Researcher: The target is DinB from Hyphomicrobiales: METLAGLDPSRGAAERHAAIRLMNHIRVVSRIFAAHLQGVAHRYAGDNTPDTPEPRALRAALAEVDRWYLDHLETISEQALAEPIAFTFTDGDKGCMTRQEMLTHVVLHGGYHRGEIGRMLAGIAVSPP

The starting design is a 69-residue minibinder: MIDFDKSYEEYVIAFFSLFSKNPEESYEKAKEFLKDLLSKHPKKALKLLFILSDKEFSELIEEILFRPI

This is the structural model for those sequences.
């Protein structure tokens, strides 16, 4: 049974903000691991940033980093998936993962938070204009 | 060869189902779910997972975050 309430731009503002914050968290983690996979430095101090980017710019940035992962997967050999890669977490702790483990971590991390965003936004969509 | 159309549908359902209640526990279950998929064709499976995550997400975002009200 659907509500008769019209859609109000301010309705769901907290959910939209939280979704944007989670989108930025996905971007930051994906870019951190892209740096680890390339063996280059990154400049992130943590797993998110204090600013909240404009949503359309953030969507474009997410698509751009996902494009990088798809291109990376196109270019590497099957043998490269087993290559161990040492890296440093943003808190200074050391880690070591294979390339396959890193790629799997990134897609699971992204999927986890995308699922959260999807559930969060589904409540807003129940009451369309 | 993996049927990517079936894996895509199953993967979408699994992602939303596994992460619905307890994210920390869901991560380990998602790893186990993906273990078999990744063991057969890891590059193809990883590509599918990145495509799927972006495709479903982008469509939802366009409908809700960016539509004029």
């Amino acid at each position: 049974m659907e509500t008769l309430a019209g859609l109000d731009p301010s309705r769901g503002a907290a959910e939209r903000h939280a979704a944007i914050r989670l989108m930025n968290h996905i971007r930051v983690v994906s870019r951190i691991f892209a740096a680890h996979l390339q063996g280059v430095a990154h400049r992130y101090a943590g797993d998110n940033t204090p600013d909240t980017p404009e949503p359309r710019a953030l969507r474009a940035a997410l698509a751009e980093v996902d494009r990088w992962y798809l291109d990376h997967l196109e270019t590497i050999s099957e043998q490269a998936l087993a290559e161990p890669i040492a890296f440093t977490f943003t808190d200074g702790d050391k880690g070591c993962m294979t390339r396959q483990e890193m790629l799997t971590h990134v897609v699971l991390h992204g999927g986890y938070h995308r699922g959260e965003i999807g559930r969060m936004l589904a409540g807003i969509a129940v009451s369309p204009p | 060869m993996i049927d990517f159309d079936k894996s895509y549908e199953e993967y979408v359902i699994a992602f939303f189902s596994l992460f619905s209640k307890n994210p920390e526990e869901s991560y380990e279950k998602a790893k186990e779910f993906l273990k078999d998929l990744l063991s057969k064709h890891p590059k193809k499976a990883l590509k599918l997972l990145f495509i799927l995550s972006d495709k479903e997400f982008s469509e939802l975002i366009e409908e809700i975050l960016f539509r004029p009200i």

Where does it sit?

Modeller: On a mostly helical surface. The binder's first two helices meet target L108 and Y112, while its third runs from target L81 past L73 and M23 to L121. All structures and binding effects here are computed rather than measured, and may be mistaken.

Researcher: Binder I64, in helix 3, touches target L121, and the terminal I69 grazes target P9 and R16. What does I64Q/I69Y do?

Modeller: Predicted binding is about the same, so the start remains the current lead. The pose shifts, but Q64 still meets L121, while Y69 finds no lasting partner.

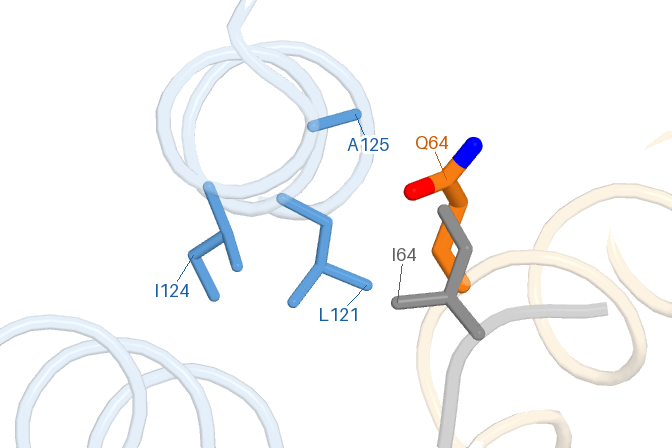
I64Q beside target L121, with the old side chain gray, the new one orange and target residues blue. In every panel, a dashed line is a polar contact in that particular model; a bond that most other predictions lack is treated as absent in the text.

Researcher: And F66N, in the binder's tail, where phenylalanine lies against target R56 and R59?

Modeller: It makes little difference in silico and is not kept. N66 has no stable contact, suggesting the ring is dispensable here.

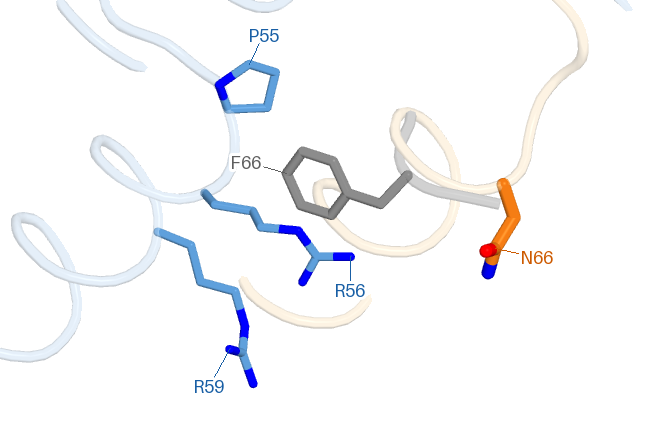
F66N near target P55, R56 and R59.

Researcher: P42L/F66K replaces that ring again, plus the helix 3 proline touching target L81. What happens?

Modeller: Predicted binding is far weaker, with no reliable pose. Losing the proline may disturb the helix's start, or lysine may repel the target arginines.

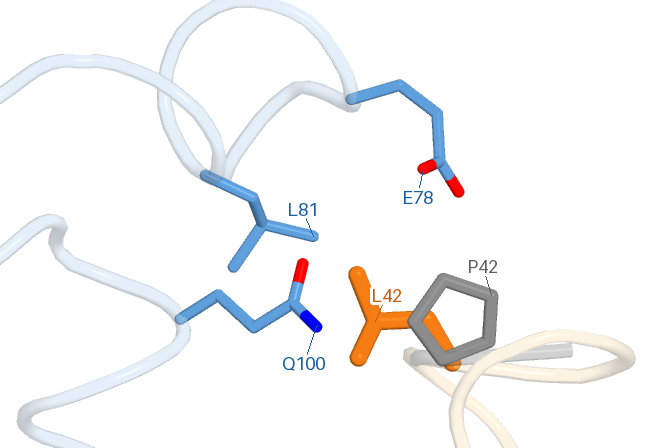
P42L near target E78, L81 and Q100.

Researcher: Binder K43 hydrogen-bonds to the backbone of target L73 and I76, and F50 nestles among target Y69, L70, L73, V106 and V107. What about K43R/F50I?

Modeller: The model rates it level with the current lead, which stays. R43 keeps those hydrogen bonds and forms a salt bridge with target E78, while I50 covers part of the same patch. Both apparently preserve the chemistry needed.

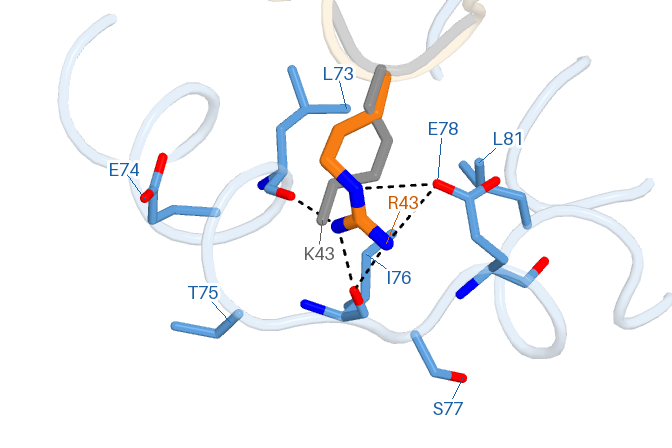
K43R with target L73, I76 and E78.

Researcher: Binder F15 and L34, in helices 1 and 2, both touch target L108. How does F15D/L34R fare?

Modeller: It is expected to hurt, and its placement is uncertain. Charged groups probably make poor partners for a leucine, though neither replacement is isolated.

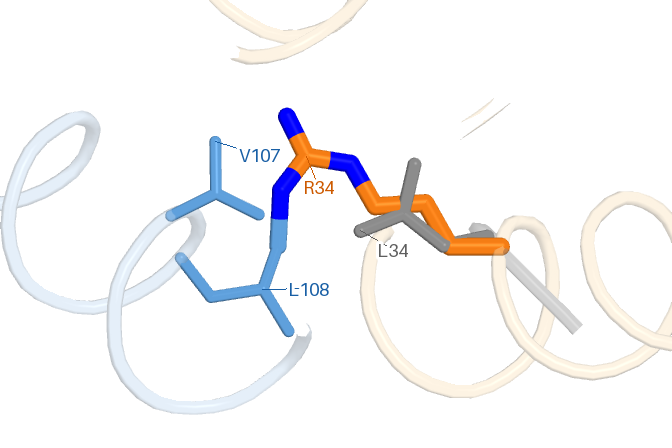
L34R near target V107 and L108.

Researcher: A30L/K43E/I69M changes the hydrogen-bonding lysine, the terminal isoleucine and a helix 2 alanine that brushes target L108. The result?

Modeller: It is much less likely to bind, by the model. No dependable pose emerges, but glutamate would plausibly be repelled by target E78 and the backbone oxygens. The other replacements may contribute.

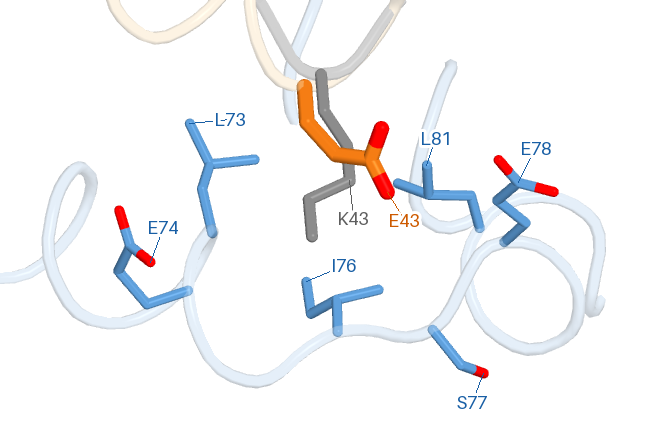
K43E near target L73, I76 and E78.

Researcher: What about K43A/S53A? Binder S53, in helix 3, only skims target G111 and R114.

Modeller: That underperforms in silico. Both alanines make only faint contact, and A43 cannot supply the side-chain hydrogen bonds of lysine or arginine, a likely part of the cost.

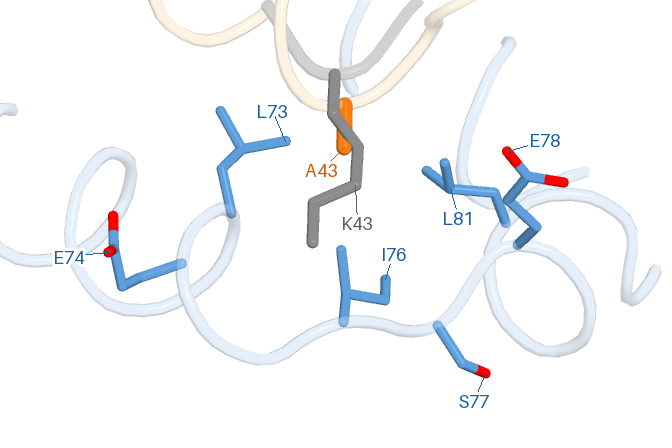
K43A near target L73, I76 and L81.

Researcher: And L34F alone, at the binder leucine beside target L108?

Modeller: Predicted binding hardly changes, and the current lead stands. F34 has no steady contact, and the pose shifts so that binder L46 meets target T104 in place of L38. The extra bulk seems merely to rearrange the packing.

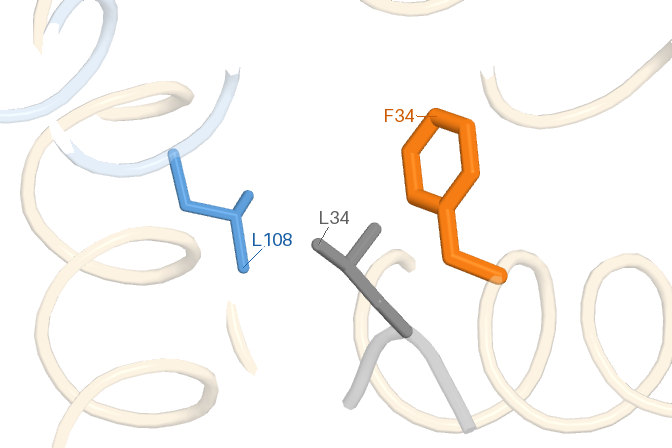
L34F near target L108.

Researcher: In helix 3, K47 forms a salt bridge with target E74, and F57 touches target M23, R114 and I117. What does K47F/F57G give?

Modeller: It is predicted to diminish binding. F47 touches target L70 and E74 without the charge pairing, and G57 loses contact. Either loss could be responsible.

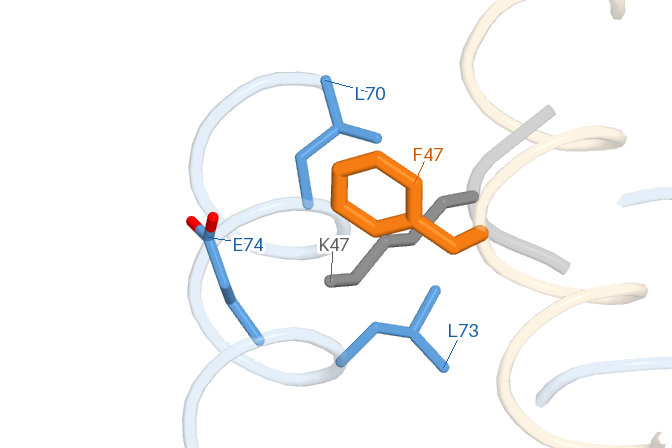
K47F with target L70, L73 and E74.

Researcher: Binder F19, in helix 1, meets target G111 and Y112, while L46 meets target L73 and L103, beside F50's patch. What about F19P/L46V/F50S?

Modeller: It underperforms badly in silico, leaving no trustworthy pose. Proline may distort helix 1, while valine and serine remove hydrophobic surface from helix 3, but their effects cannot be separated.

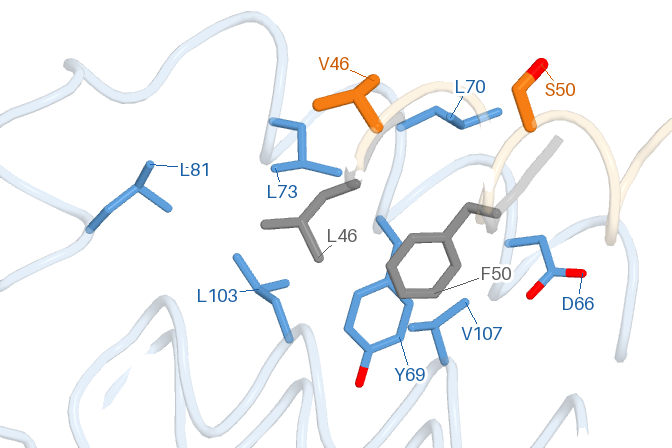
F50S and L46V laid onto the earlier design's pose, near target Y69, L73, L103 and V107.

Researcher: And F57T alone, replacing the ring against target M23, R114 and I117?

Modeller: Predicted binding is stronger, making this the current lead. T57 touches target L62, and binder D54 takes over from E62 in pairing with target R59. A compact side chain may let the helix settle differently while offering contact that glycine cannot.

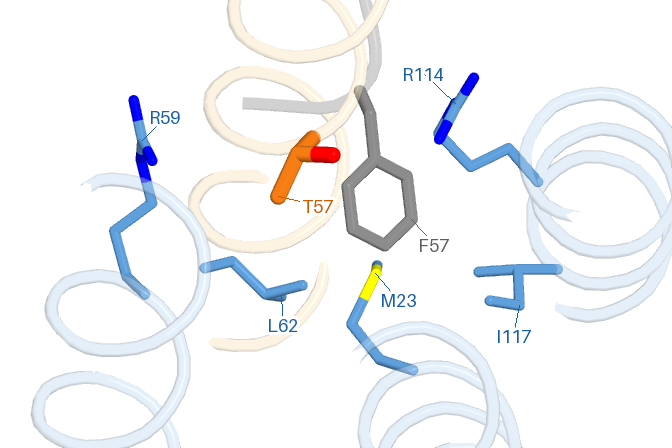
F57T among target M23, R59, L62 and R114.

Researcher: Binder I64 now touches target A19, I20 and L121, and I69 touches target R11. How does I64E/I69V compare?

Modeller: The model finds it less likely to bind. E64 keeps L121 and a backbone hydrogen bond to target R16 but loses A19 and I20, and V69 comes loose. A charge may suit that nonpolar patch poorly.

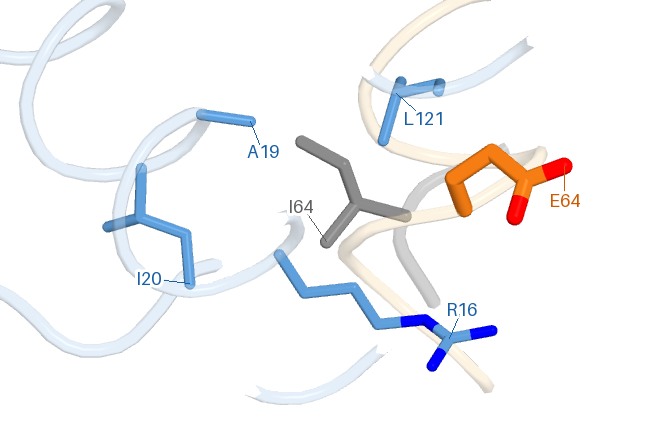
I64E near target R16, A19, I20 and L121.

Researcher: What about L52Q/L65I in helix 3? L52 has no lasting target contact, and L65 rests on target P55 and R56.

Modeller: It outperforms by a wide margin in silico and becomes the current lead. Neither position changes partners, so their contacts don't explain the gain. Elsewhere, binder F16 reaches target G111 and P23 reaches target G115, perhaps reflecting a subtle reseating.

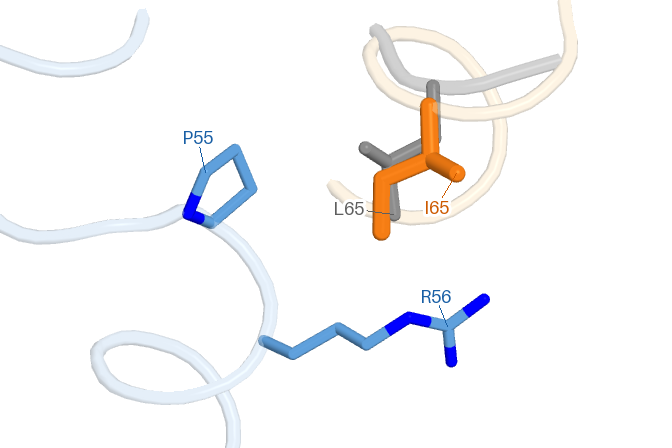
L65I beside target P55 and R56.

Researcher: Binder F19 touches target G111 and Y112, I61 touches M23, P55 and R59, and I64 touches A19, I20 and L121. What comes of F19Y/I61Y/I64W?

Modeller: Predicted binding is weaker. Y19 hydrogen-bonds to target L108's backbone and Y61 adds target I20 and L62, but Y19 leaves Y112 and W64 leaves A19 and I20. The larger groups may fit poorly together.

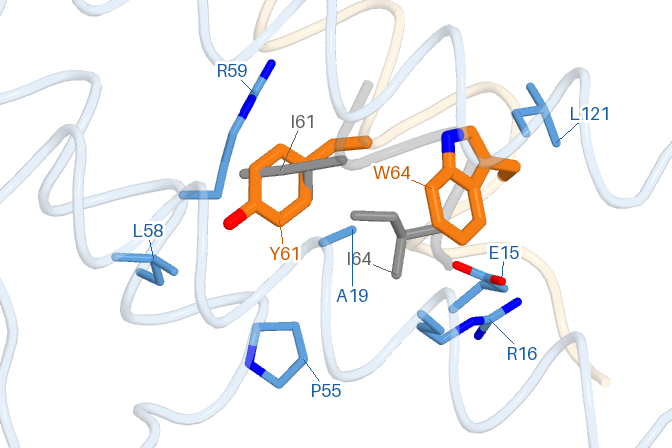
I61Y and I64W near target R16, P55, R59 and L121.

Researcher: F19L/L60I/I61F revisits two of those positions and adds binder L60, which touches target M23, R114 and I117. How does it do?

Modeller: It is predicted to boost binding and is carried forward. L19 and I60 keep their predecessors' partners, while F61 adds target L58 and L62. The ring may fill that hydrophobic patch better, though no replacement can take sole credit.

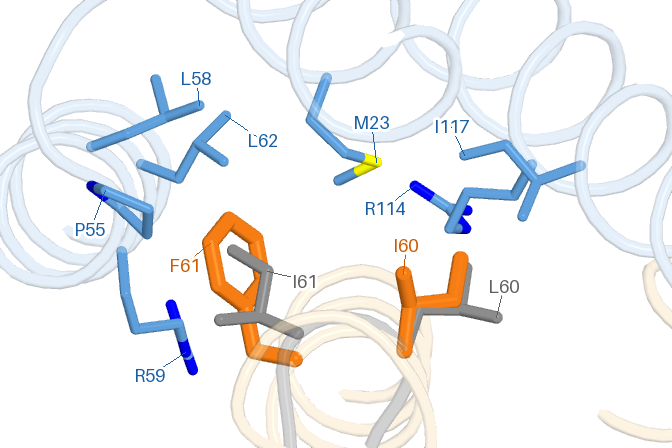
I61F and L60I among target M23, L58, L62 and I117.

Researcher: Binder F16, in helix 1, lies on target V107 and G111, and L38, in helix 2, on target T104. What about F16W/L38V?

Modeller: That pair is expected to hurt. W16 trades V107 for target R114, and V38 trades T104 for target Q100. The original sizes probably fit better at one or both positions.

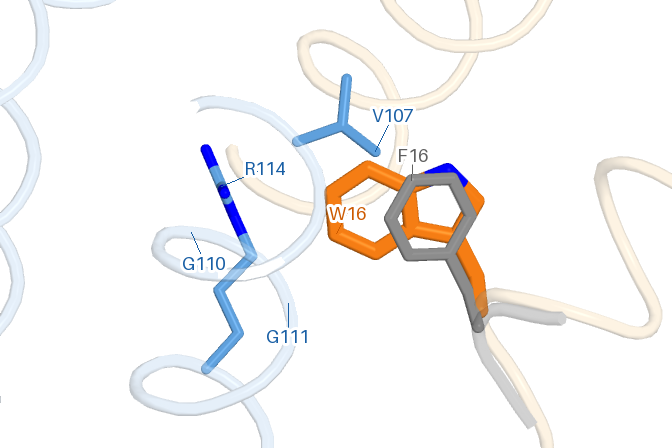
F16W near target V107, G111 and R114.

Researcher: And L38H alone, at that same contact with T104?

Modeller: Predicted binding is far weaker. H38 holds no steady contact, binder F15 and F16 lose target V107, and L19 loses target Y112. The leucine may help seat the first two helices in a way the more polar histidine cannot.

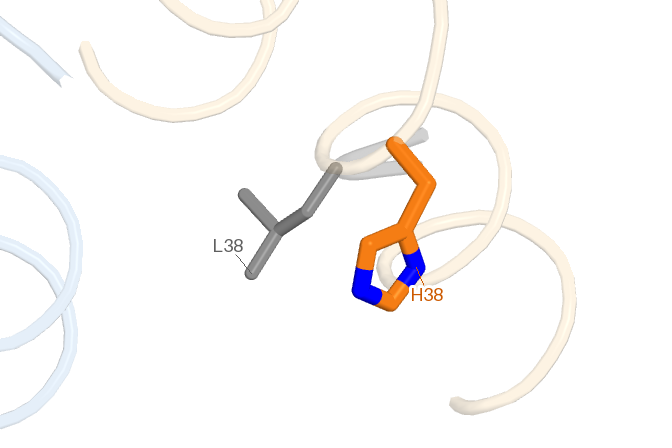
L38H, with the old binder laid onto the new pose and no target residue close enough to draw.

Researcher: In the current lead, I64 touches target L121, and I69 touches target A13 and R16. What does I64V/I69K do?

Modeller: It roughly ties in silico and is not kept. V64 still reaches L121, while K69 only grazes target P9, suggesting the terminal contacts matter little.

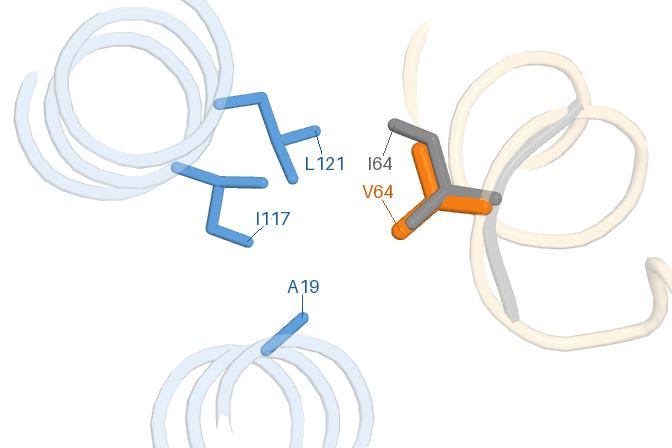
I64V near target A19, I117 and L121.

Researcher: Which design is best overall?

Modeller: The one carrying F19L/L52Q/F57T/L60I/I61F/L65I: MIDFDKSYEEYVIAFFSLLSKNPEESYEKAKEFLKDLLSKHPKKALKLLFIQSDKETSEIFEEIIFRPI

Its predicted binding is far stronger than the start's, and its interface is modelled with confidence.

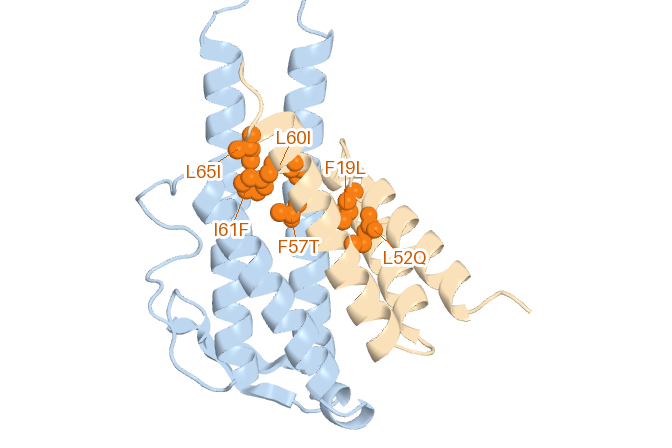
The final complex, with the target pale blue, the binder pale orange and side chains that differ from the start as orange spheres.

Researcher: So what does this target want from a binder?

Modeller: The predictions favor a long hydrophobic face with polar anchors. Binder F15, F16, L19, Y27 and L38 cover the target helix from T104 to Y112, with the clearest evidence for leucine at 38. Binder L46 and F50 occupy the patch around target L73, L103 and V107. Further along, the favored combination is a compact threonine at 57, phenylalanine at 61 and aliphatic residues at 60, 64 and 65. It comes with glutamine at 52, outside the interface.

For anchors, the model prefers lysine or arginine at binder 43, donating hydrogen bonds to the target backbone. Binder E24, K47, D54 and E56 pair with target R119, E74, R59 and R114, respectively.

The predictions argue against histidine at 38. Less certainly, since these replacements came in groups, they disfavor charges facing target L108, glutamate or alanine at 43, proline at 19, serine at 50, glycine at 57, glutamate at 64, and tryptophan at 16 or 64.